# Fitting a nanobody to a helical face of MrkH

The surface this nanobody covers lies on the MrkH-like YcgR-like domain-containing protein of Klebsiella pneumoniae. It centers on a helix that mixes nonpolar and charged side chains, with strands and loops alongside.

Target sequence: MTEGTIKTSKYEIIAIFREELRKRTEIEIFFNNTSIITQLTRVDFAEFHIQTHRKIPSGHKIRFLLHSDSGKIEFNAALTKHDNSGVDKGIRYAFSLPECLQVVQRRRDPRFRLRHEHDFLLPRPP

Starting nanobody: QVQLVESGGGLVQAGGSLRLSCAASGYTSSISFMGWFRQAPGKEREGVAAMFAGDDDGLYADSVKGRFTISRDKGKNTVYLQMDSLKPEDTATYYCAALVGKPLGESYFHWGQGTQVTVSS

The two are predicted to dock like this:
């Protein structure tokens, strides 16, 4: 049974998200005992965005799964900005970048769940 | 091993311009991004701009959009940061950084020594 890999560096997380954005990777978003599938639409230094016609609840972190070619990337993120109500192309949601990512294998075995990490690792300046 | 050398910092009046450069050498074929970060006294280091492998566009912090432009010399592993319409709030030590390796694989960060940018009012 293999545990997932954890990424805790903010800038590694941005690099991962940018690559999956470019690949148009499907992102699954879990709320209200259901899920939806869409794509990342924007990634910057503080936030990532998705767009959907579904209303995503606020007030707590939302669970995400990126369906990457090499495995599933799991994380939790908090909604930071809501879009205009009634936008015909759907609602744009912005979320804070997560503090950690876990690469999770697709197996019938129990998944390992790792604790949320608050730190990020930066190399020290010389 | 990758090495990063920054240059181009200095003192400039508000409204002025500076151009930073960062040259990477060594095992540069595995760099997945290069970018610029800054740290003002008493503040945390923040991302300013980055260019990722496979992207033609730069990524920018909201505070610098429209004023700063990141570019890359495709013949060399050199990135530039053109800083226009500088404000006193842009005063900081600016660091070049590179992520070496694959983001989902083995990877590590390299940082430059930093270059000071001081914007006087």
């Amino acid at each position: 049974m293999t545990e997932g890999t954890i990424k805790t560096s903010k800038y590694e997380i941005i690099a991962i998200f940018r690559e999956e954005l470019r690949k148009r990777t499907e992102i699954e978003i879990f709320f209200n005992n259901t899920s939806i599938i869409t794509q990342l639409t924007r990634v910057d230094f503080a936030e990532f965005h998705i767009q959907t016609h579904r209303k995503i609840p606020s007030g707590h972190k939302i669970r995400f799964l990126l369906h990457s070619d090499s495995g599933k990337i799991e994380f939790n993120a908090a909604l930071t900005k809501h879009d205009n109500s009634g936008v015909d192309k759907g609602i744009r949601y912005a979320f804070s970048l997560p503090e950690c990512l876990q690469v999770v294998q697709r197996r019938r075995d129990p998944r390992f769940r790792l604790r949320h990490e608050h730190d990020f690792l930066l190399p020290r300046p010389p | 091993q990758v090495q990063l050398v920054e240059s181009g910092g200095g003192l400039v009046q508000a409204g002025g311009s500076l151009r930073l450069s960062c040259a990477a050498s060594g095992y540069t074929s595995s760099i997945s991004f290069m970018g610029w970060f800054r740290q003002a006294p008493g503040k945390e280091r923040e991302g300013v701009a980055a260019m990722f492998a496979g992207d033609d566009d730069g990524l920018y912090a909201d505070s610098v959009k429209g004023r700063f432009t990141i570019s890359r010399d495709k013949g060399k592993n050199t990135v530039y940061l053109q800083m226009d319409s500088l404000k006193p709030e842009d005063t900081a030590t600016y660091y070049c950084a590179a992520l070496v390796g694959k983001p989902l694989g083995e990877s590590y960060f390299h940082w430059g020594q930093g270059t000071q940018v001081t914007v006087s009012s």

Every structure and binding outcome here is computed, and none is measured. Residues are numbered sequentially along each chain, without an antibody numbering scheme.

At the start, the binder's CDR3 loop lies against target E12, A15, I16, I73 and V103. CDR2 meets target I14, A15, R18, D44 and F45, while binder F33, F37 and F109 gather around target Y11.

## 1. L59I+P103L

Binder L59 in CDR2 touches target D44 and F45. P103 in CDR3 rests on target A15 and I16, with a backbone hydrogen bond to K7. Should we expect L59I+P103L to leave binding intact, or change it?

Predicted binding changes for the better, and both changes are kept. The old contacts remain, while I59 adds target R18 and L103 adds target E19. Fuller coverage of the helix may explain the gain, though neither change can take the credit alone.

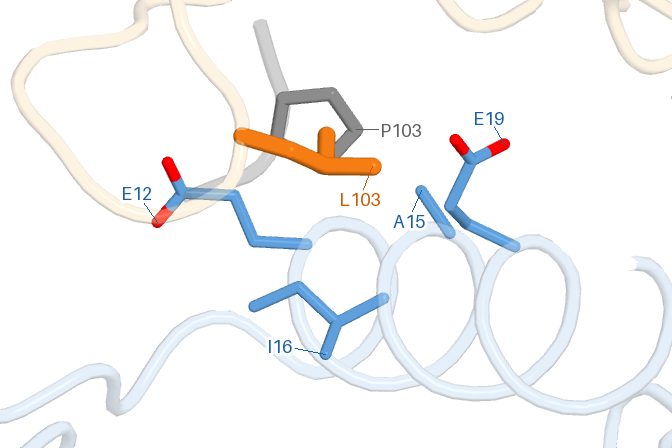
P103L, with the old side chain in gray, the new one in orange, and target E12, A15, I16 and E19 in blue. In every panel, a dashed line is a polar contact in that particular model; the discussion ignores those that don't recur across predictions.

## 2. L103N+F109Y

Binder L103 now covers target A15, I16 and E19, and F109, also in CDR3, leans against target Y11. Is the L103N+F109Y variant predicted to bind worse?

Yes, worse, so the running best stands. No reliable pose emerges to show the new contacts. Both changes add polar groups where nonpolar side chains meet the target, which could be costly, but either might be responsible.

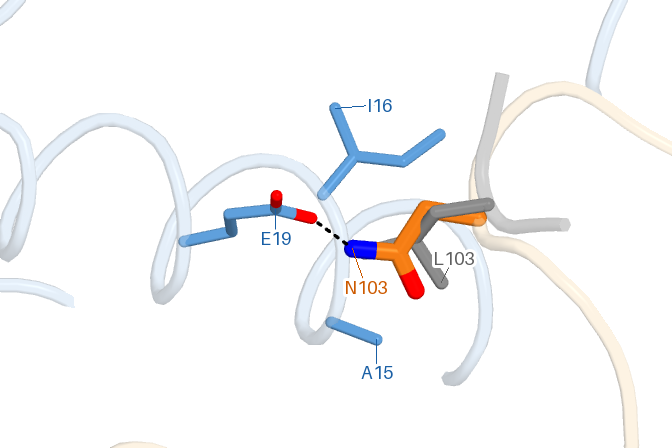
L103N beside target A15, I16 and E19.

## 3. F109R

This design alters only the binder's F109, the ring against target Y11. Is predicted binding lower or higher after F109R?

Lower, and the change is dropped. The pose is too uncertain to read, but a charged arginine is plausibly a poor substitute where a nonpolar side chain shields a tyrosine ring from water.

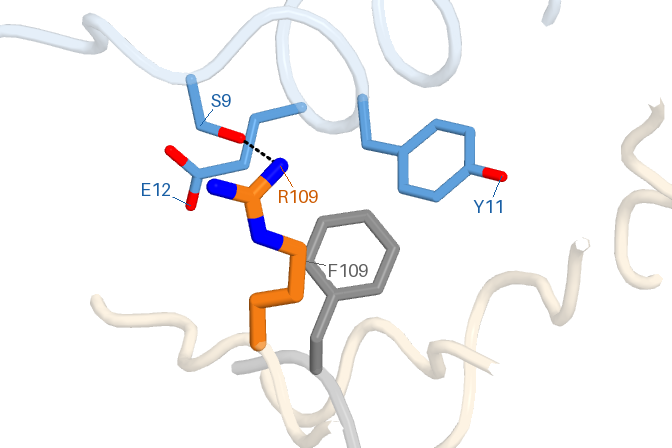
F109R with target S9, Y11 and E12.

## 4. D57W

In the running best, binder D57 in CDR2 forms a salt bridge with target R18. Can you tell whether D57W loses or gains predicted affinity?

It loses predicted affinity, so D57 stays. The tryptophan cannot be placed with confidence. Removing a negative charge beside the arginine may be the cost, as may the added bulk.

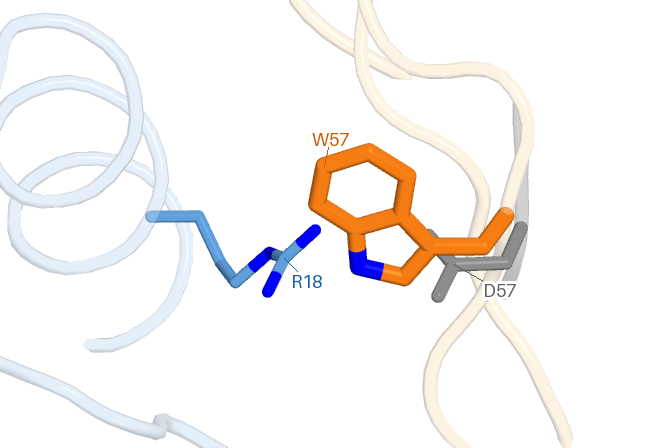
D57W next to target R18.

## 5. F33M

Binder F33 in CDR1 now touches target A15. How is the F33M variant expected to bind compared with the running best?

It is predicted to bind more tightly and becomes the running best. M33 makes no lasting contact with the target here, so the contacts do not explain the gain. Perhaps a flexible side chain lets its neighbors settle more easily than a rigid ring does.

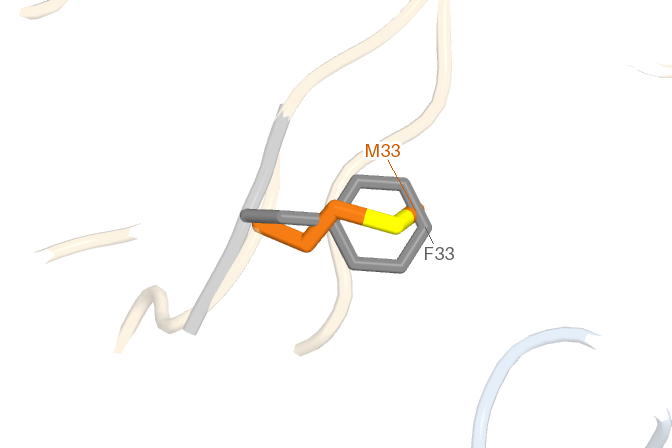
F33M, with the old binder laid onto the new pose and no target residue near enough to draw.

## 6. M51Y+L104F

Binder M51 in CDR2 has no consistent target contact. L104 in CDR3 nestles among target I16, I73 and V103, with a backbone hydrogen bond to target Q105. True or false: with M51Y+L104F, the binder is no longer expected to bind as well as the running best?

True, it is predicted to bind less well, and neither change is kept. The binder shifts on the target, with Y51 making no regular contact. F104 keeps target I73 and V103 and gains S70, but loses I16 and the bond to Q105. Either new ring could be behind the shift.

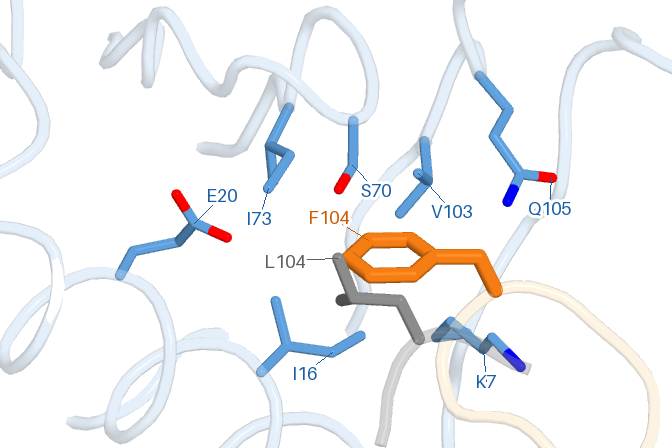
L104F among target K7, I16, E20, S70, I73, V103 and Q105.

## 7. L104F

Here binder M51 stays, and only L104, against target I16, I73 and V103, is replaced. Should we expect L104F alone to preserve binding or alter it?

It alters predicted binding for the worse, so leucine remains. F104 touches target I16, S70 and I73 but gives up V103 and the bond to Q105. The ring seems to fit this spot less well, and a new salt bridge from binder D55 to target R22 apparently does not compensate.

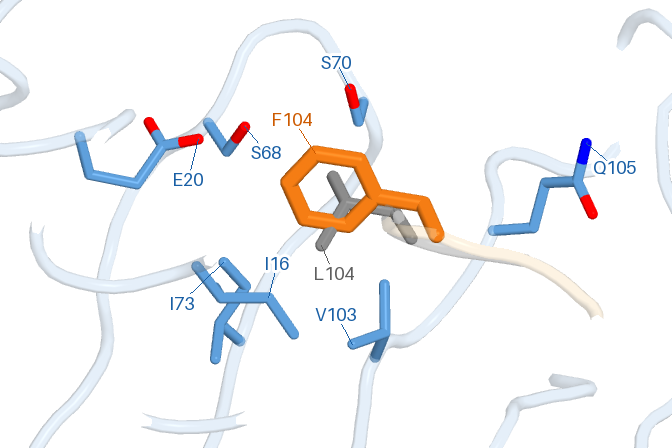
L104F with target I16, E20, S68, S70, I73, V103 and Q105.

## 8. F109L

Binder F109 still lies against target Y11. Is the F109L variant expected to bind worse?

No, predicted binding is better, and L109 is carried forward. It touches the same tyrosine, so the contacts alone do not show why. Taken with the arginine and tyrosine designs, this suggests that the position suits a nonpolar side chain and does not need a ring.

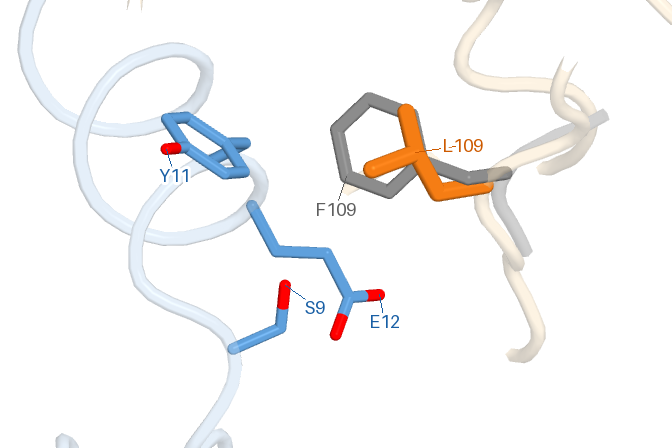
F109L beside target S9, Y11 and E12.

## 9. L104F in the presence of L109

In the new running best, binder L104 contacts target I16 and V103 and keeps its backbone bond to Q105. Is predicted binding lower or higher after L104F now?

Neither: it is essentially the same, and the running best keeps L104. F104 trades target V103 and Q105 for M1, E19, S70 and I73, retaining I16 and bonding backbone to backbone with M1. Target R22 also gains a backbone hydrogen bond from binder A53 and a salt bridge with binder D55. These gains may offset the losses, suggesting that the ring's cost depends on its surroundings.

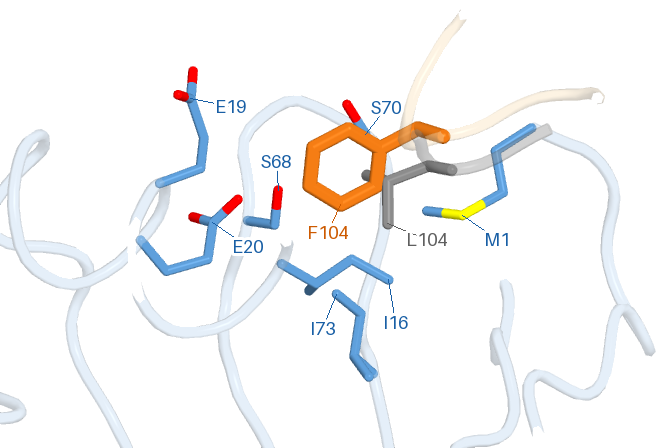
L104F amid target M1, I16, E19, E20, S68, S70 and I73.

## 10. G54Y

Binder G54 in CDR2 only grazes target R22. Would you say G54Y loses or gains predicted affinity against the running best?

It loses predicted affinity and is set aside. Y54 lies against target R22, but the backbone bond from binder L104 to target Q105 disappears. A large side chain in place of glycine may strain the loop or nudge the binder, so that a local contact comes at a price elsewhere.

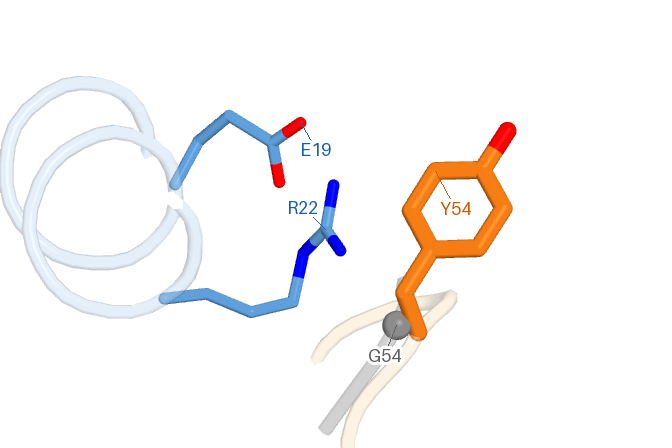
G54Y near target E19 and R22.

## 11. I59L+L104F

Binder I59 touches target R18, D44 and F45, while L104 meets target I16, V103 and Q105. How should the I59L+L104F variant bind compared with the running best?

More weakly, according to the prediction, so both changes are discarded. L59 loses target R18. F104 keeps target I16 and the Q105 bond, exchanging V103 for E19 and S70. Since L104F alone is about neutral on this same background, isoleucine appears preferable at binder position 59, at least alongside F104.

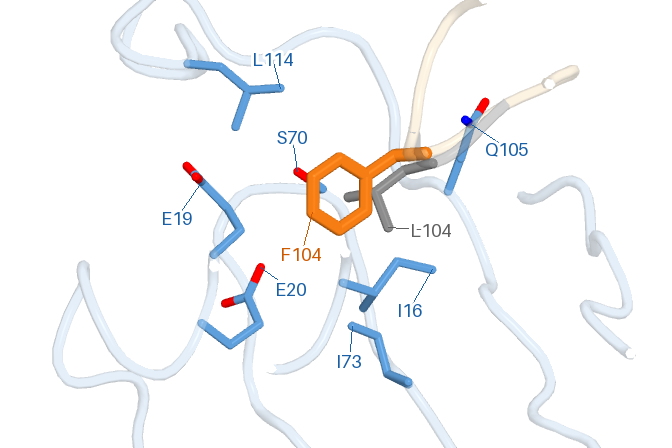
L104F, with the old binder laid onto the new pose, near target I16, E19, S70, I73 and Q105.

## 12. G54R+L99F

Binder G54 brushes target R22, and L99 in CDR3 rests against target E12. True or false: with G54R+L99F, predicted binding falls short of the running best?

True, and by a large margin, so neither is kept. R54 presses a positive charge against target R22, and F99 touches target A15 instead of E12. Binder F52 loses target I14, binder I59 loses target R18, and binder L103 loses its backbone bond to target K7. Charge repulsion and crowding at the helix are both plausible causes, and this design cannot separate them.

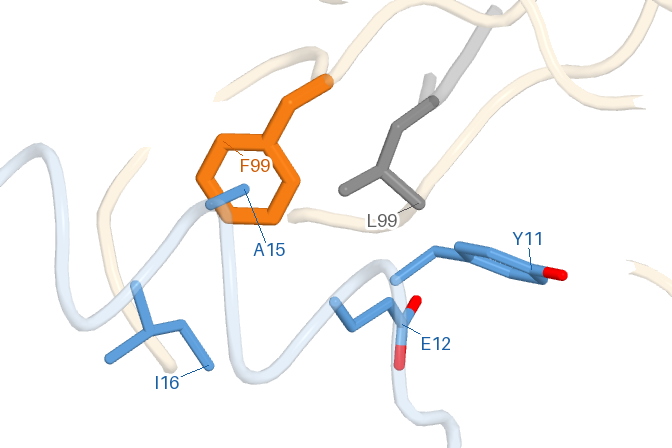
L99F with target Y11, E12, A15 and I16.

## 13. A50V+Y108S

Binder A50 in CDR2 contacts target F45, while Y108 in CDR3 has no persistent partner on the target. Should we expect A50V+Y108S to leave binding as it is, or change it?

Predicted binding improves, and both changes join the running best. V50 still meets target F45, and S108 has no regular target contact. Binder M33 now reaches target A15, while binder I59 lets go of target R18. Valine may fill the space beside F45 better, but removing the tyrosine could matter too.

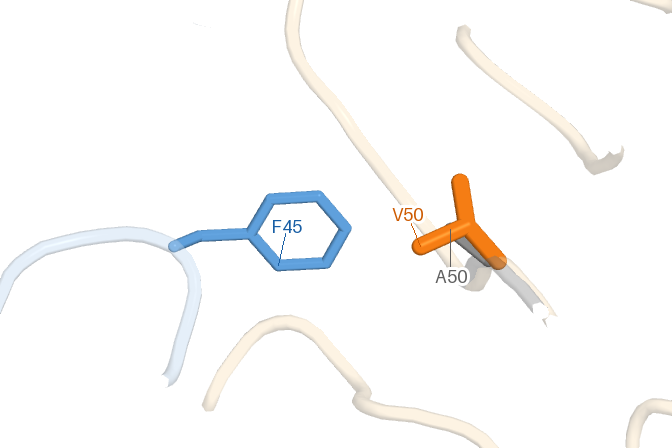
A50V beside target F45.

## 14. L103S

Binder L103 spans target A15, I16 and E19, with its backbone bonded to target K7. Is the L103S variant predicted to bind worse?

Yes, far worse, and leucine stays. S103 keeps target I16 and hydrogen-bonds to E19, but loses A15 and K7 as the binder moves. Binder D57 and I59 engage target R18, while binder M33 and L99 lose target A15 and E12, respectively. Leucine's nonpolar bulk probably anchors CDR3 on the helix, which also fits the design carrying asparagine here.

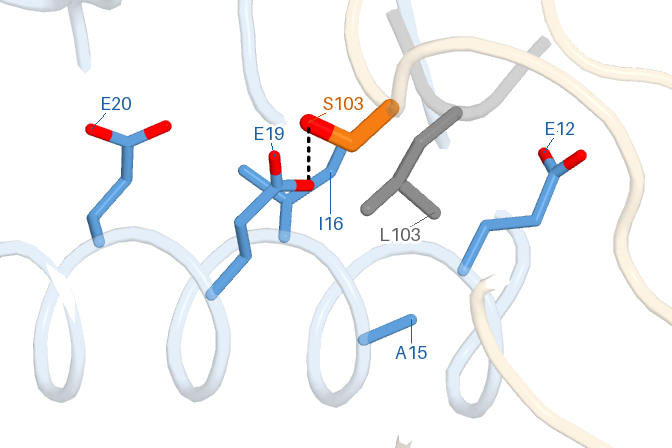
L103S with target E12, A15, I16, E19 and E20.

## 15. G58S

Binder G58 in CDR2 makes no sustained contact with the target. Is predicted binding lower or higher after G58S?

Neither: it is about the same, so the running best is unchanged. S58 also finds no stable partner. Binder M33 gains target Y11, and binder D57 lies against target R18 in a salt bridge, yet these extra contacts bring no clear predicted benefit.

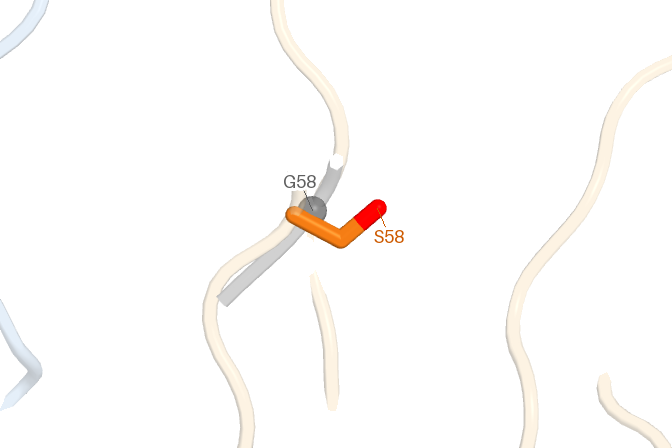
G58S, with the old binder laid onto the new pose and no target residue close enough to show.

## What this target wants from a binder

The best overall is design 13, which carries F33M+A50V+L59I+P103L+Y108S+F109L. It is predicted to bind far better than the start, with moderate confidence in its modelled interface.

Final sequence: QVQLVESGGGLVQAGGSLRLSCAASGYTSSISMMGWFRQAPGKEREGVAVMFAGDDDGIYADSVKGRFTISRDKGKNTVYLQMDSLKPEDTATYYCAALVGKLLGESSLHWGQGTQVTVSS

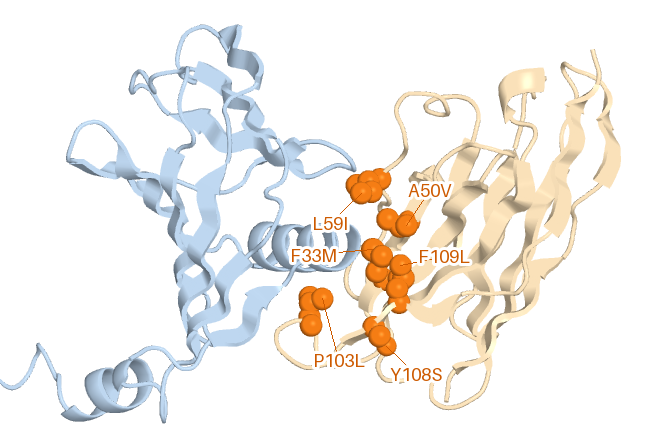
The whole final complex, with the target in pale blue, the binder in pale orange and side chains that differ from the start as orange spheres.

The predictions favor medium-sized nonpolar side chains in CDR3: binder L103 across target A15, I16 and E19, binder L104 among target I16, I73 and V103, and binder L109 against target Y11. Around them, the backbones of binder L103 and G105 bond to target K7, and binder L99 and S107 meet target E12.

In CDR1, methionine is favored over phenylalanine at position 33. In CDR2, the favored design sets V50 and I59 against target F45, although both arrive in paired changes. It also retains binder F52 on the helix and the acidic D55 and D57 near target R18.

The predictions argue against a small polar residue at binder position 103, arginine at 109, tryptophan at 57 and bulky replacements for G54. Phenylalanine at 104 is neutral at best. No design that introduces an aromatic ring improves predicted binding, which suggests that this surface rewards a close fit more than sheer size.